User: What surface does this nanobody cover on its target, a NinX family phage protein from Morganellaceae?

Target: MNKYRDKSDYEINKLIARLNDGIHIDDEITDIDCYIQSQSSPSSVLSCNGHISYLIYDFCNNPSDAMPIVIENGISLIFDTGCKAWVAGIAYWVDGCEWQISYEVERMNQYRAAMELFLMMKDAENEK

Starting nanobody: QVQLVESGGGLVQAGGSLRLSCAASGRTLDDYNVGWFRQAPGKEREIVGAINWNGRGAYYADSVRGRVTISRDYAQNTVYLQMNSLKPEDTAVYYCAAVNPLKSPNPLNTDGYDYWGQGTQVTVSS

Expert: It covers a patch of strands around the target's Ile90, Tyr92 and Tyr103, a helix bearing Met120 and Met121, and Glu127 near the C-terminus. Numbering is sequential along each chain, with no antibody scheme. All structures and effects on binding are model predictions, untested by any assay.

User: What happens with leucine in place of Asp31, a CDR1 residue that rests against the target's Met1?

Expert: The substitution is predicted to be deleterious. No reliable pose emerges, so the cause is uncertain, though this loop position may prefer a polar side chain.

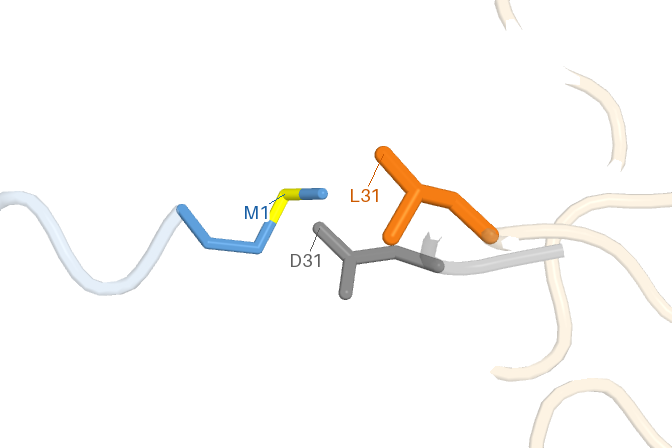
Leucine in place of Asp31 near the target's Met1, with the old side chain gray, the new one orange and target residues blue. The close-ups each come from a single predicted structure, whose polar contacts are dashed; some don't hold up in repeat predictions, and the text doesn't count them.

User: In CDR3, Leu102 lies against the target's Tyr103, Met120 and Met121. What about phenylalanine in its place?

Expert: The predicted effect is negative, and the complex cannot be modelled with confidence. A flat, rigid ring may fit this hydrophobic patch less comfortably than leucine.

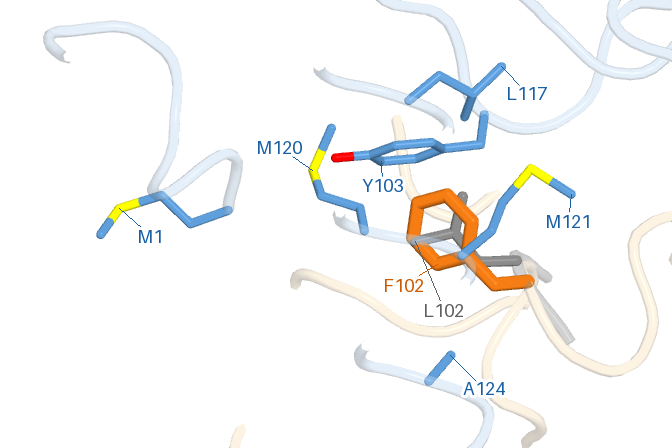
Phenylalanine in place of Leu102, with target residues including Tyr103, Met120 and Met121.

User: Take asparagine in place of Gly57 and phenylalanine in place of Tyr59, both in CDR2. The glycine has no stable contact, while the tyrosine hydrogen-bonds to the target's Tyr92 and leans on Val94.

Expert: This variant is superior by the score and becomes the best design so far. Phe59 keeps the Val94 contact, Asn57 grazes the target's Gln100, and the binder's Asp31 now meets the target's Tyr103. The lost hydroxyl seems dispensable, but neither substitution can be credited alone.

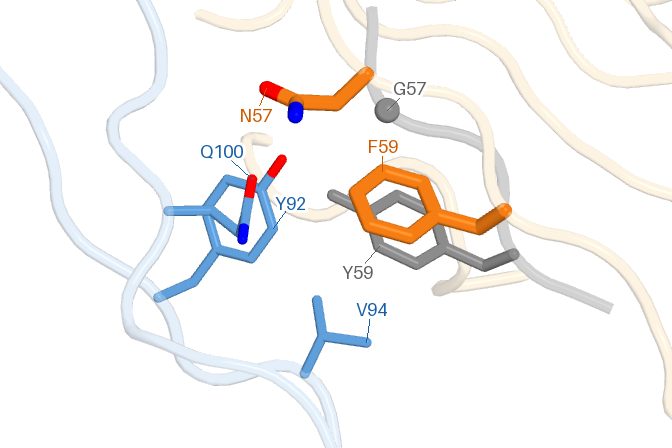
Asparagine in place of Gly57 and phenylalanine in place of Tyr59, with the target's Tyr92, Val94 and Gln100.

User: Building on that, what about arginine in place of Pro101, which only brushes the target's Ser102 and Tyr103 from CDR3?

Expert: It is predicted to be deleterious, and no dependable pose is found. In this design, the loop may have trouble accommodating a long, positively charged side chain.

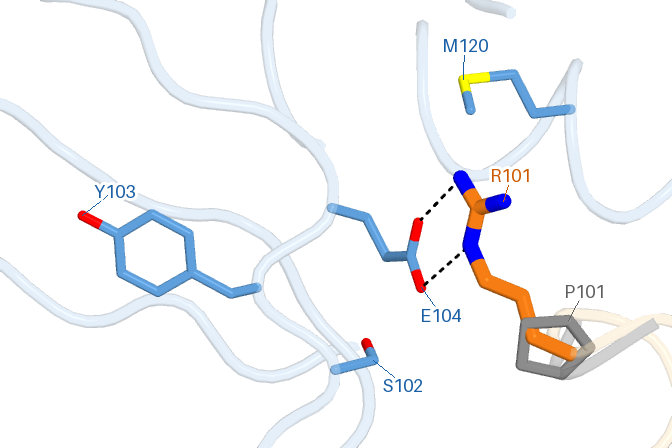
Arginine in place of Pro101, with the target's Ser102, Tyr103, Glu104 and Met120.

User: And leucine in place of Pro107, the CDR3 proline that sits on the target's Tyr92?

Expert: The predicted effect is strongly negative, leaving the binder's placement uncertain. Proline both stacks well on aromatic rings and stiffens the backbone, and leucine probably cannot fill both roles.

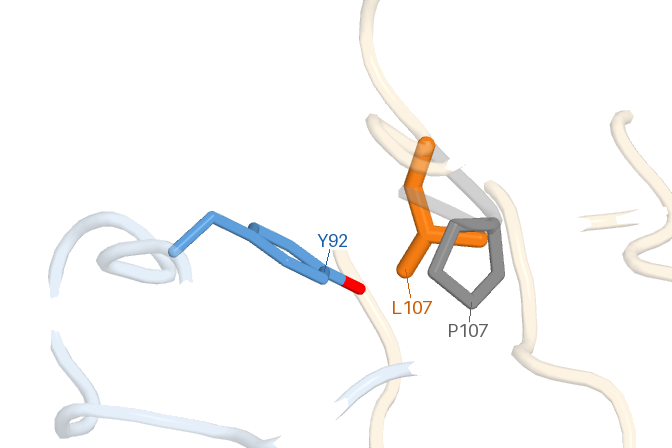
Leucine in place of Pro107, beside the target's Tyr92.

User: Suppose we put glycine in place of Arg56 and aspartate in place of Asn109. The CDR2 arginine forms a salt bridge with the target's Glu104, and the CDR3 asparagine has no lasting contact.

Expert: The pair is predicted to be beneficial, and both are kept. Neither new residue holds onto the target. Elsewhere, the binder's Phe59 gains a contact with the target's Cys97, while Asp31 leaves the target's Tyr103. These contacts do not explain the gain, which comes despite the loss of a salt bridge.

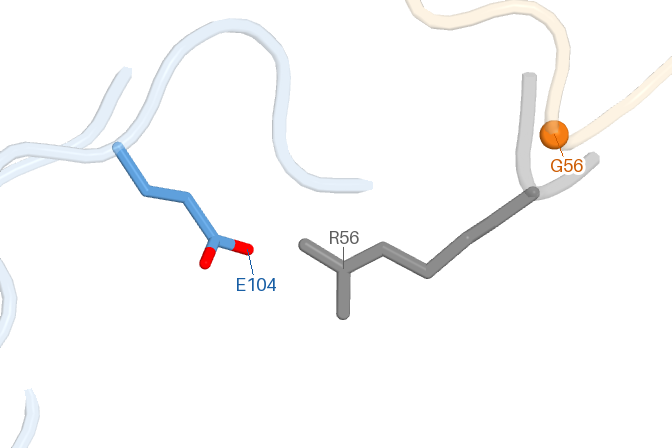
Glycine in place of Arg56, near the target's Glu104.

User: What about arginine in place of Asn100 with tyrosine in place of Asn106, both in CDR3? The first touches the target's Ala124 and hydrogen-bonds to Glu127; the second lies on its Tyr92.

Expert: That variant is far inferior by the score and has no trustworthy pose. Both replacements are bulkier and could crowd the interface, but their effects cannot be separated.

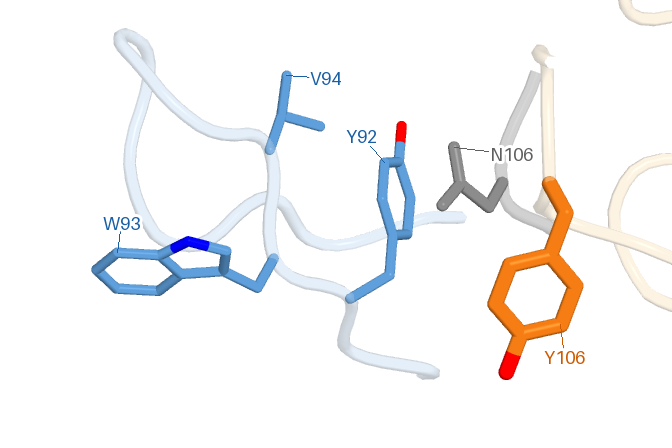
Tyrosine in place of Asn106, overlaid on the earlier pose with the target's Tyr92, Trp93 and Val94.

User: How does arginine in place of Pro101 fare in the best design so far, where the proline just skims the target's Ser102?

Expert: Here the predicted effect is positive, and the arginine is carried forward. It forms a salt bridge with the target's Glu104. The binder's Leu102 also reaches Glu104 and Arg27 meets Glu127, while Trp53 and Leu102 lose the target's Tyr103. When this substitution was deleterious, Arg56 already paired with Glu104, so its removal plausibly frees the carboxylate, although Asp109 is also new since then.

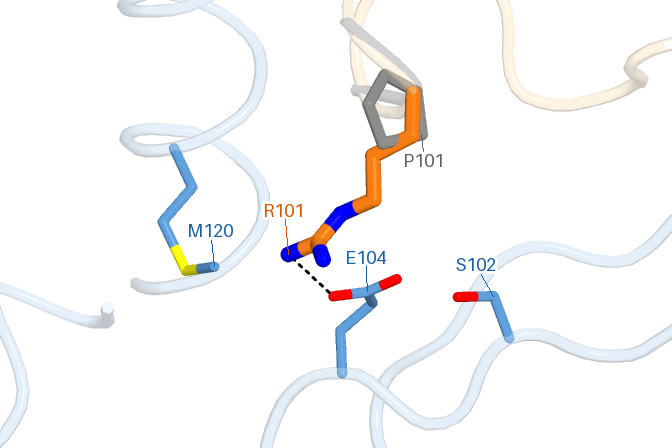
Arginine in place of Pro101, with the target's Ser102, Glu104 and Met120.

User: Consider glycine in place of Asn106 and phenylalanine in place of Leu108. These CDR3 residues respectively rest on the target's Tyr92 and lightly touch its Val94.

Expert: Together they are predicted to be strongly deleterious. The pose shifts, and neither new residue keeps a contact. The binder's Trp53 picks up the target's Tyr92 and Ser102, Asn57 trades Gln100 for Val94, and Phe59 loses both Val94 and Gln100. Glycine may loosen the loop, or the added ring may displace it.

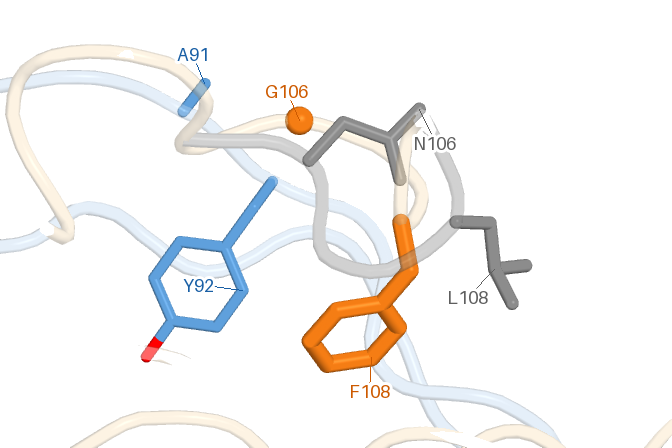
Glycine in place of Asn106 and phenylalanine in place of Leu108, overlaid on the variant's pose with the target's Ala91 and Tyr92.

User: What of alanine in place of Thr110, a CDR3 residue with no consistent target contact?

Expert: It is superior by the score and joins the best design so far. Ala110 makes no contact either, but CDR2 settles differently. The binder's Asn52 and Trp53 lie against the target's Tyr92, and Asn52 hydrogen-bonds to the backbone of Trp93. Meanwhile Asn57 loses its bond to the target's Gln100, and Phe59 leaves Val94 and Gln100. The benefit is presumably indirect, through loop shape.

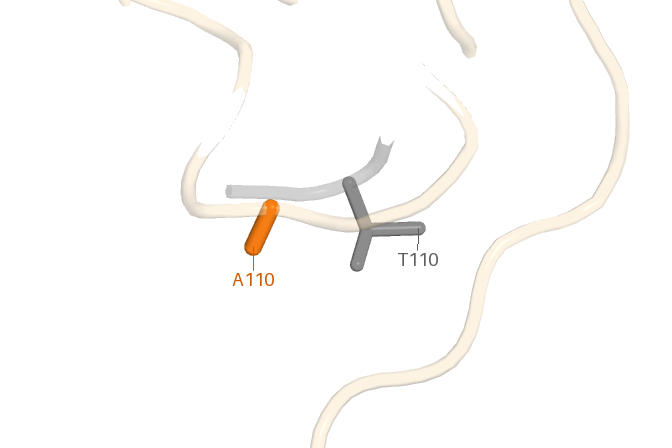
Alanine in place of Thr110, overlaid on the variant's pose with no target residue close enough to draw.

User: In CDR2, Ala58 makes glancing contact with the target's Trp93, Val94 and Asp95. What does threonine in its place do?

Expert: The predicted effect is strongly negative. Thr58 grazes only Asp95. Although the binder's Asn57 gains Val94, Asn52 loses Tyr92 and its bond to the Trp93 backbone, and Asn54 loses its hydrogen bond to Tyr92. The branched side chain probably keeps CDR2 from lying close to this strand.

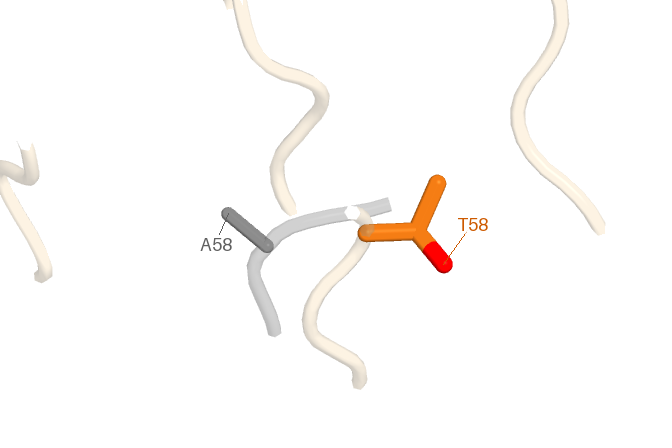
Threonine in place of Ala58, overlaid on the variant's pose with no target residue close enough to draw.

User: How about phenylalanine in place of Lys103 and glutamine in place of Tyr115, both in CDR3? The lysine lies along the target's Ala124 and Glu125, and the tyrosine hydrogen-bonds to Glu127.

Expert: This variant is far inferior by the score, with no convincing pose. Losing a positive charge beside an acidic surface could be costly, as could losing the tyrosine's reach to Glu127. Either or both may be responsible.

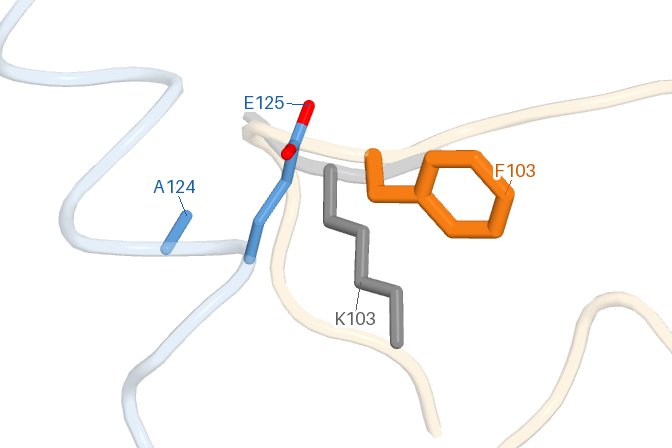
Phenylalanine in place of Lys103, overlaid on the earlier pose with the target's Ala124 and Glu125.

User: And glutamine in place of Asp114, which meets the target's Lys128 from CDR3?

Expert: It is predicted to be strongly deleterious. Gln114 only brushes the target's Glu127. Across the interface, the binder's Asn52 loses Tyr92 and the Trp93 backbone, and Asn57 loses its backbone bond to Asp95. A negative charge near the terminal lysine may help position the whole binder.

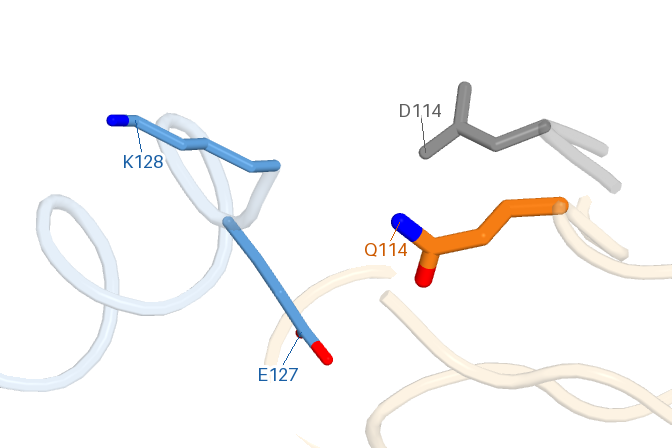
Glutamine in place of Asp114, with the target's Glu127 and Lys128.

User: What if we combine threonine in place of Asn100 with phenylalanine in place of Leu102? The asparagine contacts the target's Ala124 and Glu127, and the leucine its Glu104, Met120 and Met121.

Expert: The predicted effect is strongly negative, and the pose is unresolved. This phenylalanine was deleterious alone in the starting design, and threonine may be too short to reach Glu127, but their shares are unknown.

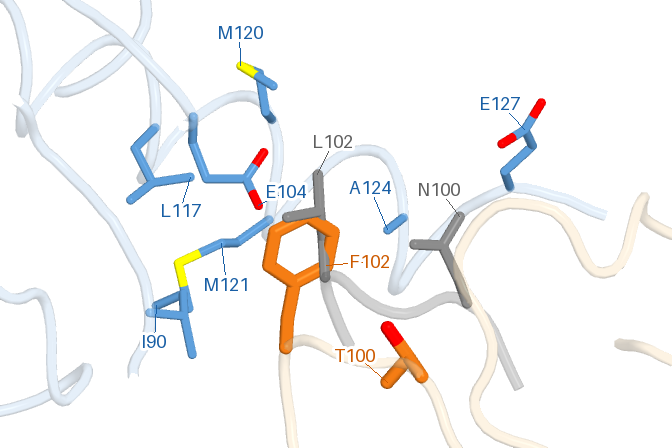
Threonine in place of Asn100 and phenylalanine in place of Leu102, with target residues including Met120, Met121, Ala124 and Glu127.

User: Now take glycine in place of Arg101 and tyrosine in place of Leu102. The arginine pairs with the target's Glu104, and the leucine has the contacts just described.

Expert: The result is far inferior by the score. In a shifted pose, Gly101 skims the target's Tyr103, while Tyr102 contacts Tyr103, Leu117, Met120 and Met121. The binder's Arg27 and Asp31 gain hydrogen bonds, but Tyr32 no longer rests on Glu127, and Asn52 leaves Tyr92 and Trp93. A ring can apparently fit here, perhaps only by moving the binder, and the lost salt bridge may also contribute.

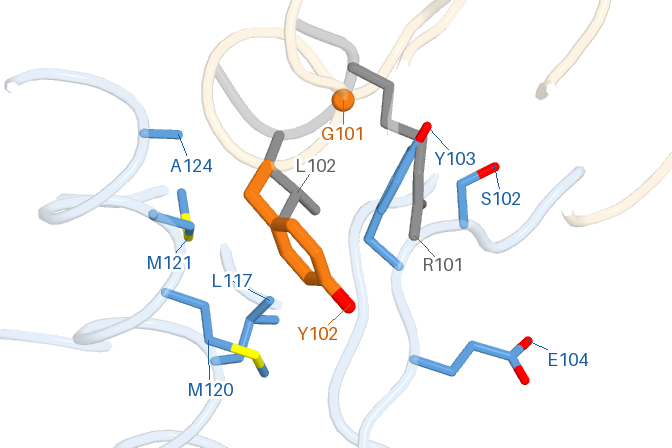
Glycine in place of Arg101 and tyrosine in place of Leu102, with target residues including Tyr103, Glu104, Met120 and Met121.

User: In CDR1, Tyr32 lies against the target's Glu127 and hydrogen-bonds to it. What about arginine in its place?

Expert: It is predicted to be strongly deleterious. The binder adopts a different pose, in which Arg32 has no stable contact. Opposite charge is evidently not enough; the ring probably supplies a shape that holds the hydroxyl in position.

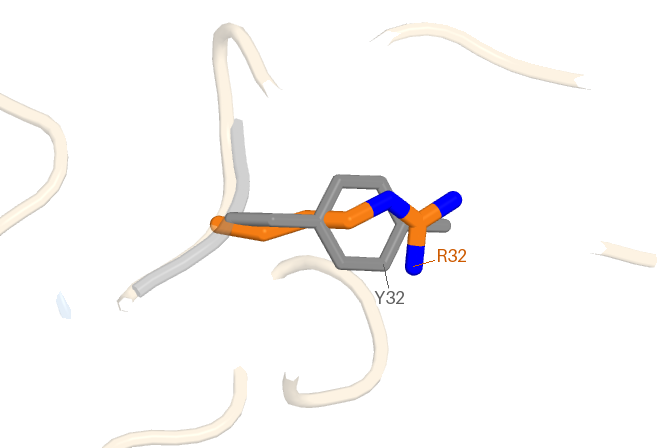
Arginine in place of Tyr32, overlaid on the variant's pose with no target residue close enough to draw.

User: And serine in place of Asn100, which touches the target's Ala124 and hydrogen-bonds to Glu127?

Expert: The predicted effect is strongly negative, and no pose is credible. Serine may be too short for both contacts. Since the variants with arginine or threonine here also fare badly, albeit alongside other substitutions, asparagine's size and amide group seem well matched to the site.

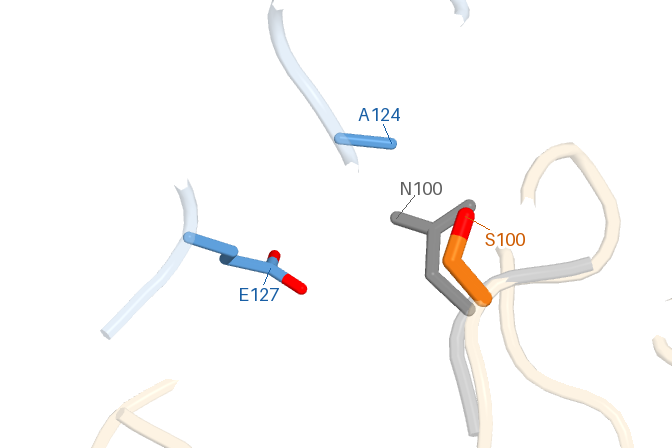
Serine in place of Asn100, with the target's Ala124 and Glu127.

User: Which design is best overall?

Expert: The one carrying Gly56, Asn57, Phe59, Arg101, Asp109 and Ala110. It is far superior to the start by the score, and its interface is predicted with confidence.

Its sequence is: QVQLVESGGGLVQAGGSLRLSCAASGRTLDDYNVGWFRQAPGKEREIVGAINWNGGNAFYADSVRGRVTISRDYAQNTVYLQMNSLKPEDTAVYYCAAVNRLKSPNPLDADGYDYWGQGTQVTVSS

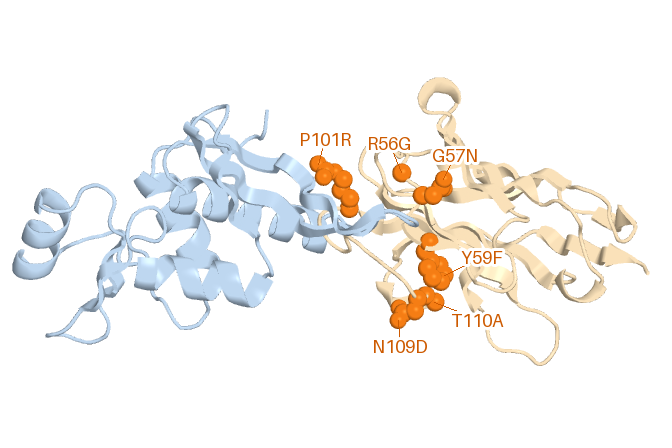
The final complex, with the target pale blue, the binder pale orange and side chains that differ from the start as orange spheres.

User: So what does this target want from a binder?

Expert: The predictions favor a cluster of polar partners around the target's Glu127, supplied by the binder's Tyr32, Asn100, Tyr115 and Arg27, with acidic Asp114 beside the target's Lys128. On the helix, they favor leucine at binder position 102 against the two methionines, and Lys103 along Ala124 and Glu125. The target's Glu104 appears to want one arginine, at binder position 101.

On the strands, the binder's Asn52, Trp53 and Asn54 gather around Tyr92, while Pro105 covers Ile90 and Asn106 meets Trp99. The binder's Asn57 backbone and framework Arg65 hold the target's Asp95. Small residues at binder positions 58 and 110 and proline at 107 seem to support this fit.

The predictions argue against aromatic rings at binder position 102, branching at 58, leucine at 31 or 107, and replacing Tyr32, Asn100 or Asp114, even with another polar residue.